# Tuning an antibody Fv against a Streptomyces dehydratase

The target is hydroxymyristoyl-ACP dehydratase from Streptomyces, possibly a single domain of it: MSAASPLGATELIRSGPSGAATAFDVPDDDPSIAGHYPGFNLMPGVYLVEAVDRTVRQWAGPGNEVELAALDRCRFHSPVHPGERVFADVSVERSASGLLCSAAVVTNRGRVADIRLRYRRKESP

The starting Fv, numbered sequentially along each chain, is: VH: QVQLQQSGPELVKPGASVKMSCKASGYTFTDALIGWVKQRTGQGLEWIGEINPFNGGIYYNEKFKDKATLTADKSSNTAYMQLSSLTSEDSAVYFCARVSYPPPFSMDYWGQGTTVTVSS VL: DIELTQSPASLSASVGETVTITCRASGNVVEYLAWYQQKQGKSPQLLVYKASNLADGVPSRFSGSGSGTQYSLKINSLQPEDFGSYYCQHVFHSLPLTFGGGTKLEIK

Here is the predicted structure of the unmutated complex.
């Protein structure tokens, strides 16, 4: 199977020195979701983690690549349906070993997840 | 102390352009966004847009996309807004404000405003 | 676009009274809502961020609350310096980041 994600392209809403906000469209009728994930008419929670990870990487930018080291917390409050728009509000805290990233994931129905990721910096040549 | 110092008042003729400045001090300029807000006399606040001085990203209110041009100069810690094709509807006070990430996305420090008067 | 409707548009009150100003959003703003105070002839100042958190230096007689589409700013025991205009703004997930129409608080 290809590595196609049900999340649309990362739309950067705002970026600052300690975080970023992004949006992702979830297709209303996506045969690739049905074909790749049979039996699901809901977006799996792993793709909310992917949304946050994309946001951190967008925030970090070229030349500041990071490596995901741990998923410290993952709390899902409600499912996301096809056709919804998903927003990620990511806050970044620098530590001695890398980055601690706390995220709220929301839709127009409210908060759908809280996610905490830990990263280390990727070494450059 | 965080401060945003805006350029002085402008009296301009219809059809002209004006470029105003917002000089930031008391924090690292590339650590926050600069937002711009319009207020006509006796009226409320309108969000014009904002600029990220770190990467040059700009986010406009569609209403102002053909009116306002936002820029930033990292070397002088200064954000700019240019208004083009001025009409009497553009007579207003224009504020710049810092947008911070914590607290997320709120305009926590404001400049004193630049008054633009478009005379016929 | 998300529209914010503030109520009331204006209000007269005496020093020592308690007032409540409301902000209703046309869509869920998920507590990404700020409150600003603007005194006559001055720049706005942040009072409340993320619906309920007081900005630094704001007196505890101010409080924000709400969720979903309904938000409030409460001012207990009004002081002379509290008279002016108040604005809500949604601040996150839908551009443009609109302000409410404002509430003018006048001394009775």

All structures and binding effects described here are computed, and none has been measured.

## 1. Light-chain Tyr32 to Trp

According to the prediction, changing light-chain Tyr32 to Trp makes the binder far worse at holding the target than the parent sequence (the best design so far, here the starting Fv). This CDR-L1 tyrosine rests against target Asp89 and hydrogen bonds to it. The mutant has no reliable modelled pose, so I can only infer that the bulkier indole fits poorly or cannot replace the hydroxyl. Tyr32 stays.

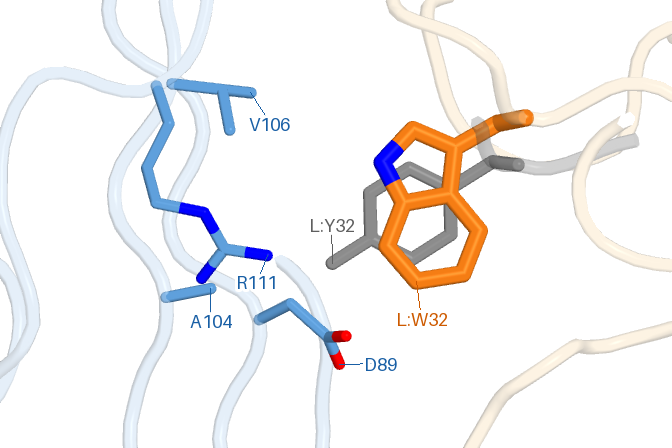
Light-chain Tyr32 to Trp near target Asp89, Ala104, Val106 and Arg111, with the old side chain gray, the new one orange and target residues blue. Dashes in these pictures mark polar contacts in a single prediction; a bond that most other predictions lack is treated as absent in the text.

## 2. Heavy-chain Ala32 to Tyr

With heavy-chain Ala32 changed to Tyr, predicted affinity holds about steady. The CDR-H1 alanine has no lasting contact with the target, whereas the tyrosine reaches Pro17 in a target loop. Aromatic rings often stack well on proline, but this contact appears to add little, and the substitution is not kept.

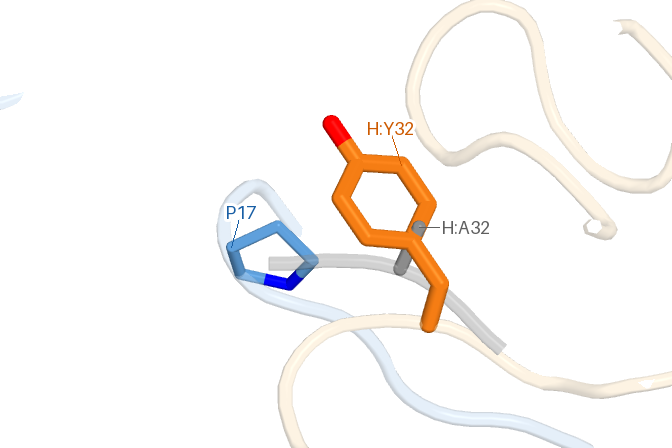
Heavy-chain Ala32 to Tyr beside target Pro17.

## 3. Light-chain Phe92 to Leu

After light-chain Phe92 to Leu, the binder is expected to roughly match the parent sequence in affinity. The CDR-L3 phenylalanine lies across target Ala21, Phe87, Asp89 and Val106. Leucine retains only Phe87, while heavy-chain Tyr101 picks up target Ser18. A smaller hydrophobic side chain seems adequate on this largely nonpolar patch, but without a gain Phe92 remains.

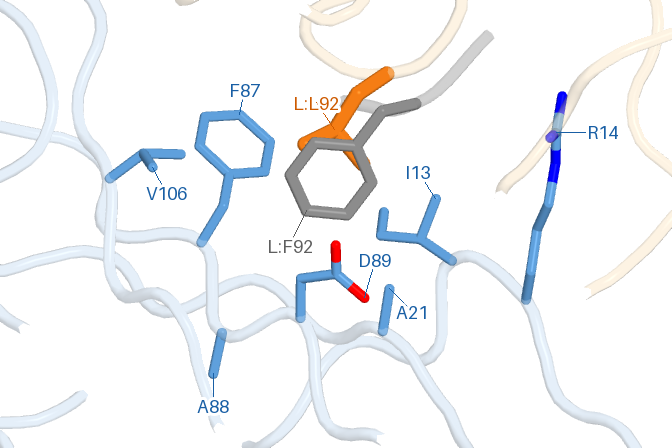
Light-chain Phe92 to Leu among target residues including Ala21, Phe87, Asp89 and Val106.

## 4. Heavy-chain Phe105 to Trp

The prediction is that heavy-chain Phe105 to Trp makes the binder better at holding the target. In CDR-H3, Phe105 touches target Arg14, Ala21 and Asp89, and its backbone hydrogen bonds to Arg14. Tryptophan gives up that bond but sits against Arg14, Ala20 and Ala21 and forms a hydrogen bond to Asp89. Heavy-chain Tyr101 also gains target Ser18.

The likely advantage is that indole combines a broad face for packing with an NH that can donate to a carboxylate. This mutant becomes the parent sequence.

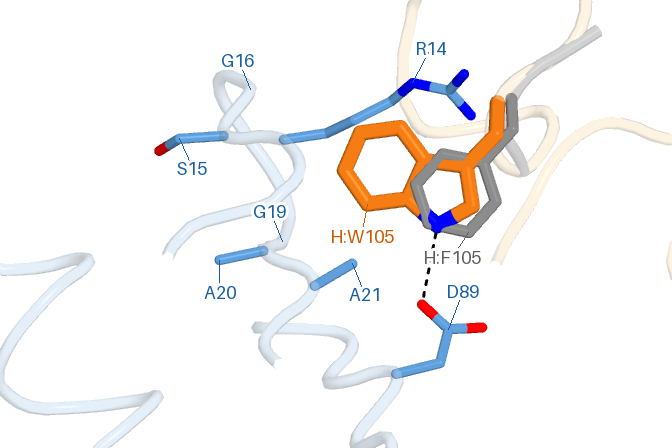
Heavy-chain Phe105 to Trp with target Arg14, Ala20, Ala21, Asp89 and their neighbors.

## 5. Light-chain Tyr32 to Phe

Under light-chain Tyr32 to Phe, computed affinity goes down. The ring still leans on target Asp89, but the hydrogen bond is gone. Since the side chains differ only by a hydroxyl, this is good evidence that the bond matters and that ring contact alone does not suffice. The parent sequence is unchanged.

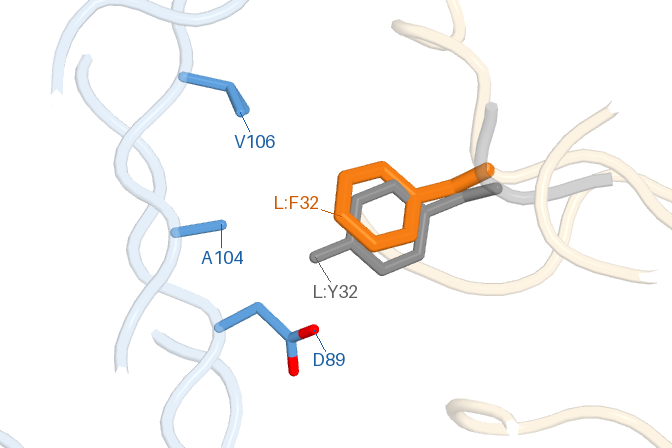
Light-chain Tyr32 to Phe near target Asp89, Ala104 and Val106.

## 6. Light-chain Phe92 to Asp

After light-chain Phe92 to Asp, the binder is predicted to lose a great deal of affinity. The model cannot place this mutant with confidence, so there are no new contacts to read. Presumably a carboxylate is costly to bury against target Ala21, Phe87 and Val106, especially with acidic Asp89 nearby. Given that leucine is tolerated, the position seems to need hydrophobic character more than a ring. Phe92 is retained.

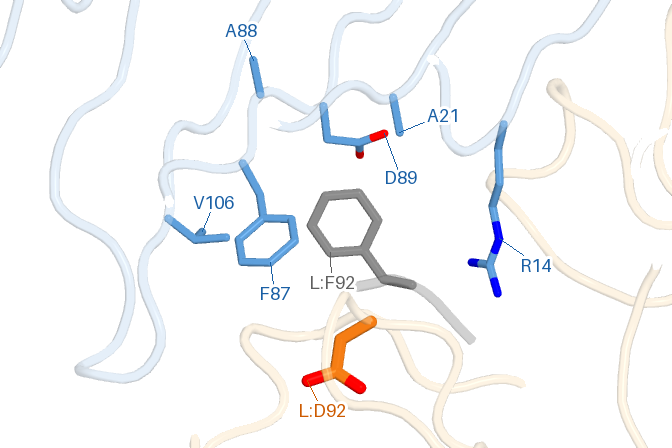
Light-chain Phe92 to Asp with target Ala21, Phe87, Asp89 and Val106 among the residues drawn.

## 7. Light-chain Tyr32 to Glu

According to the model, light-chain Tyr32 to Glu leaves the binder much worse at holding the target. The tyrosine's packing and hydrogen bond with target Asp89 give way to a negative charge close to that same carboxylate. Repulsion on top of the lost bond would explain why this fares worse than phenylalanine. The substitution is dropped.

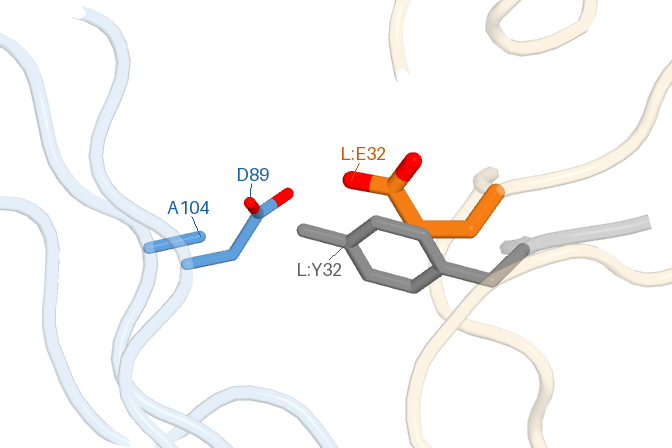
Light-chain Tyr32 to Glu next to target Asp89 and Ala104.

## 8. Heavy-chain Leu33 to Asn, Tyr101 to Phe and Pro103 to Lys

With heavy-chain Leu33 to Asn, Tyr101 to Phe and Pro103 to Lys made together, predicted affinity goes up. In CDR-H1, Leu33 lies against target Arg14, whereas Asn33 hydrogen bonds to the backbone of Ser15, a natural job for an amide. In CDR-H3, Tyr101 of the parent sequence contacts target Ser18, Gly19, Val90 and Ser91 and hydrogen bonds to Asp89, while Phe101 settles on Gly16 instead. Position 103 has no steady target contact as either residue. Light-chain Leu95 also gains contact with target Ile13.

The binder may simply sit better along the target's Ile13 to Gly16 stretch, but no single substitution can take the credit. All three pass into the new parent sequence.

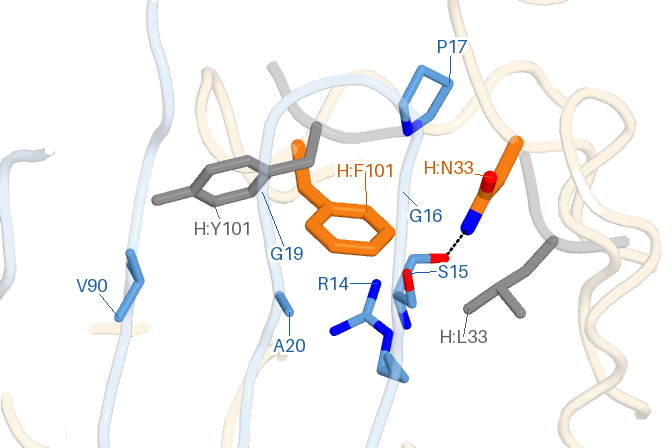
Heavy-chain Tyr101 to Phe and Leu33 to Asn near target Arg14, Ser15, Gly16 and Pro17.

## 9. Heavy-chain Asp31 to Pro, Asn52 to Arg and Phe101 to Leu

After heavy-chain Asp31 to Pro, Asn52 to Arg and Phe101 to Leu, the binder is expected to show a large loss in affinity. In the parent sequence, Asp31 only grazes target Pro17, and Phe101 covers Gly16. Asn52, in CDR-H2, hydrogen bonds to the Ser15 backbone and touches Gly16 and Pro17.

The mutant yields no trustworthy pose. Proline could distort CDR-H1, arginine could crowd the target loop, or leucine could cover the glycine less well, and these possibilities cannot be separated. None of the substitutions is carried forward.

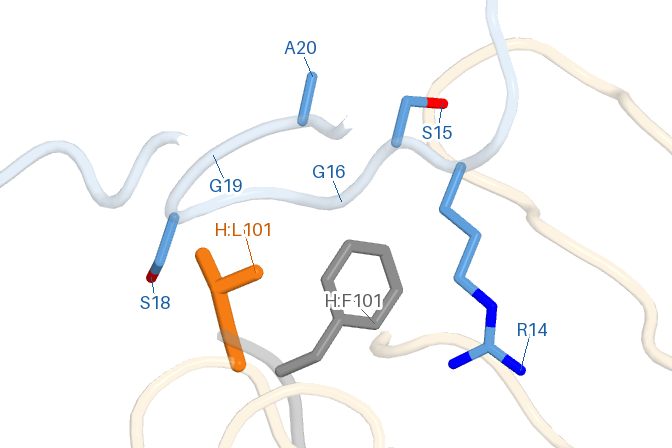
Heavy-chain Phe101 to Leu near target Arg14, Ser15, Gly16, Ser18, Gly19 and Ala20.

## 10. Light-chain Tyr32 to Val

By the prediction, light-chain Tyr32 to Val makes the binder worse at holding the target. Valine loses the interactions with target Asp89 and finds no stable partner, probably because it is short and has no side-chain donor. Light-chain Phe92 picks up target Val106, which apparently does not compensate. Tyr32 stays in place.

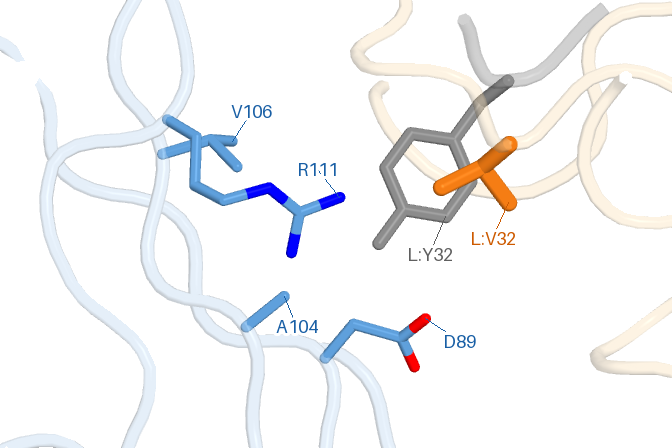
Light-chain Tyr32 to Val with target Asp89, Ala104, Val106 and Arg111.

## 11. Heavy-chain Tyr59 to Phe

Under heavy-chain Tyr59 to Phe, modelled affinity is about the same. This CDR-H2 tyrosine lies along target Ile13, Arg14 and Ser15 and hydrogen bonds to the Ser15 backbone. Phenylalanine keeps the packing and extends it to Leu12, but the bond disappears, as does the one from heavy-chain Asn52 to Ser15. Either the added nonpolar contact offsets those losses or the bonds contribute little. The parent sequence keeps Tyr59.

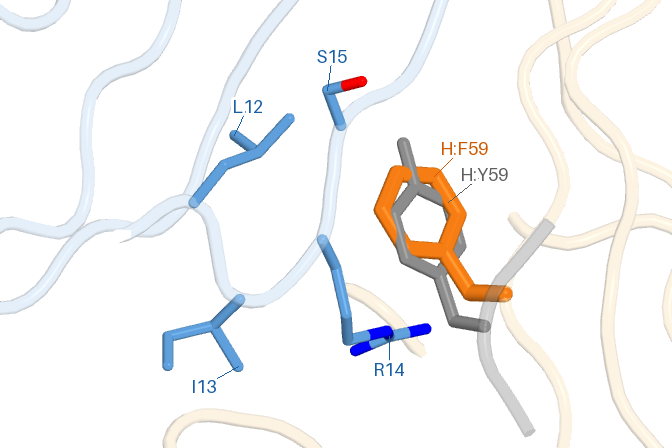
Heavy-chain Tyr59 to Phe along target Leu12, Ile13, Arg14 and Ser15.

## 12. Heavy-chain Asn52 to Ser

After heavy-chain Asn52 to Ser, the binder is predicted to be about level with the parent sequence. The shorter serine gives up the backbone hydrogen bond to target Ser15 and only brushes Ser15, Gly16 and Pro17. Nearby, heavy-chain Asn55 forms its own hydrogen bond to Ser15, so a neighbor may be covering the loss. The substitution is not adopted.

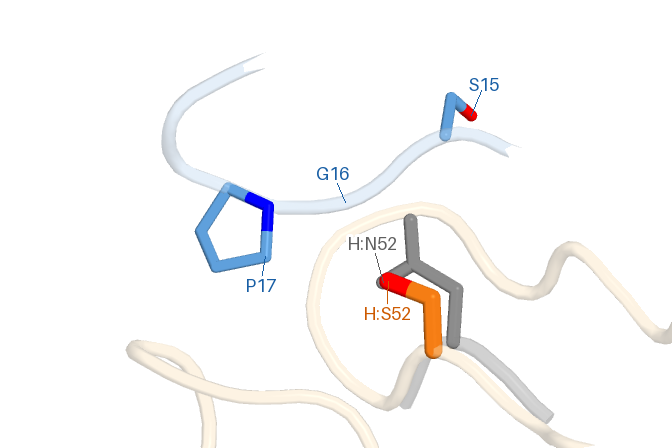
Heavy-chain Asn52 to Ser beside target Ser15, Gly16 and Pro17.

## 13. Light-chain His93 to Tyr

According to the prediction, light-chain His93 to Tyr makes the binder no better or worse at holding the target. Either ring at this CDR-L3 position rests on target Phe87. The larger tyrosine finds no further partner, which probably explains the tie, and His93 remains.

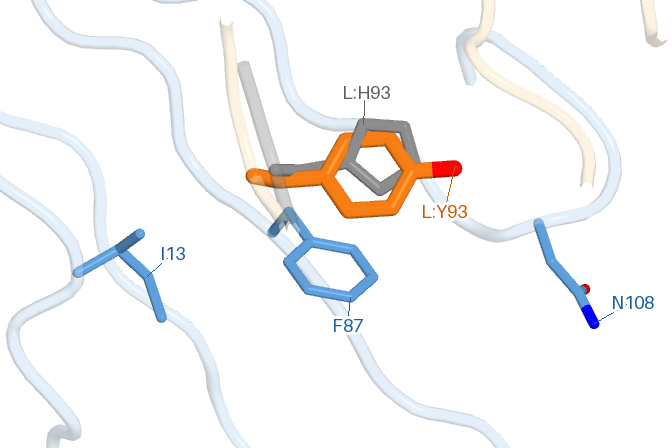
Light-chain His93 to Tyr near target Ile13, Phe87 and Asn108.

## 14. Heavy-chain Pro104 to Ile

With heavy-chain Pro104 changed to Ile, computed affinity rises. Neither residue makes steady contact with the target, so direct interactions do not explain the gain. Heavy-chain Pro102 does newly meet target Gly19, which hints that removing the proline's backbone constraint lets CDR-H3 settle differently. This mutant takes over as the parent sequence.

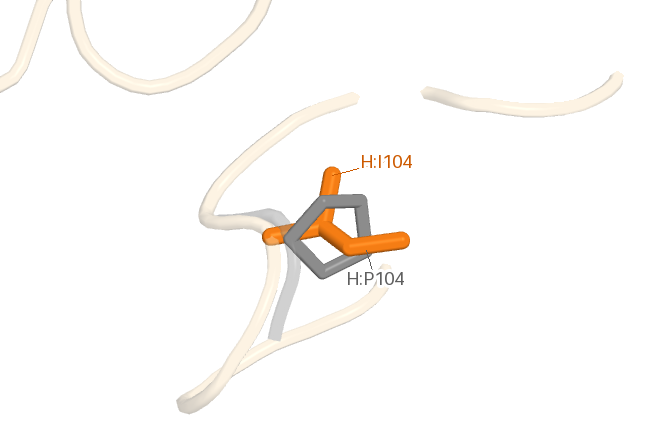
Heavy-chain Pro104 to Ile, with no target residue close enough to be drawn.

## 15. Light-chain Val91 to Arg

After light-chain Val91 to Arg, the binder is expected to show a steep loss in affinity. The backbone of Val91, in CDR-L3, hydrogen bonds to target Arg14, whereas the new arginine hardly touches it. Heavy-chain Glu50 also loses its salt bridge and packing with Arg14, and heavy-chain Pro102 leaves target Gly19.

Light-chain Phe92 and His93 gain target Val106 and Asp89 respectively, to little apparent benefit. My inference is that a long, positive side chain disrupts the pocket that holds the target's own arginine. Val91 is kept.

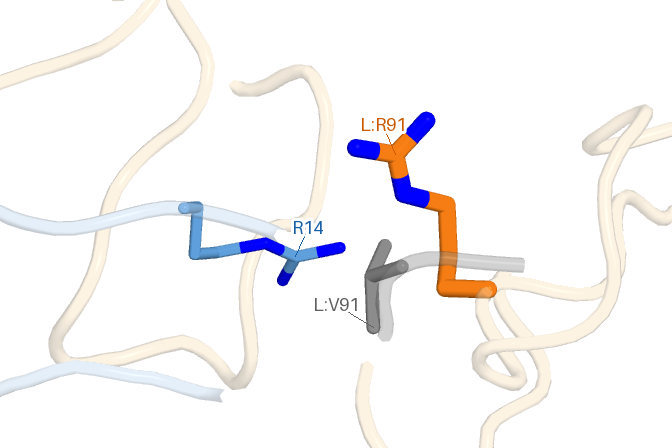
Light-chain Val91 to Arg beside target Arg14.

## 16. Heavy-chain Val99 to Thr

The model finds the binder about equally good at holding the target with heavy-chain Val99 changed to Thr. These similarly shaped side chains, at the base of CDR-H3, both make only glancing contact with target Arg14. Heavy-chain Glu50 and Trp105 stop packing against Arg14, but the salt bridge survives, which may be why little changes. The parent sequence stands.

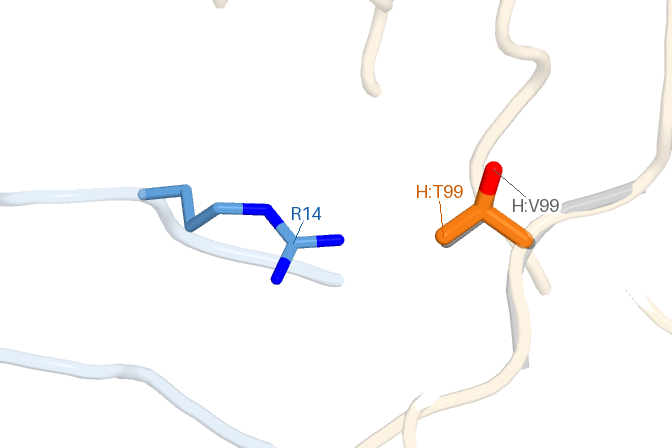
Heavy-chain Val99 to Thr near target Arg14.

## The final design and what this target wants

The best design is mutant 14, which carries heavy-chain Leu33 to Asn, Tyr101 to Phe, Pro103 to Lys, Pro104 to Ile and Phe105 to Trp, with the light chain unchanged. It has a confidently modelled interface and is predicted to bind far better than the starting Fv.

Its sequence is: VH: QVQLQQSGPELVKPGASVKMSCKASGYTFTDANIGWVKQRTGQGLEWIGEINPFNGGIYYNEKFKDKATLTADKSSNTAYMQLSSLTSEDSAVYFCARVSFPKIWSMDYWGQGTTVTVSS VL: DIELTQSPASLSASVGETVTITCRASGNVVEYLAWYQQKQGKSPQLLVYKASNLADGVPSRFSGSGSGTQYSLKINSLQPEDFGSYYCQHVFHSLPLTFGGGTKLEIK

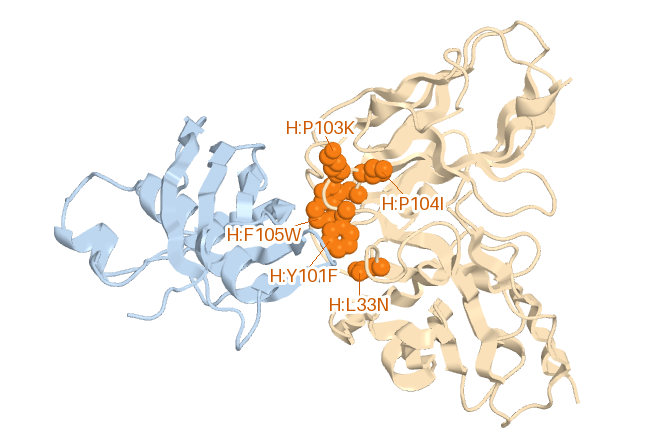
The whole final complex, with the target pale blue, the binder pale orange and the side chains that differ from the start as orange spheres.

The predictions favor a binder built around target Arg14 and Asp89. Arg14 is met by acidic heavy-chain Glu50, the backbone of a small light-chain Val91, and packing from heavy-chain Phe101 and Trp105 and light-chain Leu97. Asp89 is best served by aromatic hydrogen-bond donors that fit their sites: tyrosine at light-chain 32, where every replacement tried does worse, and tryptophan at heavy-chain 105.

The patch around target Phe87 favors a hydrophobic residue at light-chain 92, either Phe or Leu, and accepts His or Tyr at light-chain 93. The target's Ser15 backbone takes hydrogen bonds from heavy-chain Asn33, Asn52 and Tyr59, though Ser at 52 or Phe at 59 is tolerated. Within CDR-H3, the predictions prefer Ile to Pro at 104 even without direct contact, while Asn33, Phe101 and Lys103 are supported only as a set.

What the predictions disfavor is an acidic side chain near target Asp89, as at light-chain 32 or 92, the loss of the light-chain Tyr32 hydroxyl, and a bulky positive residue beside target Arg14.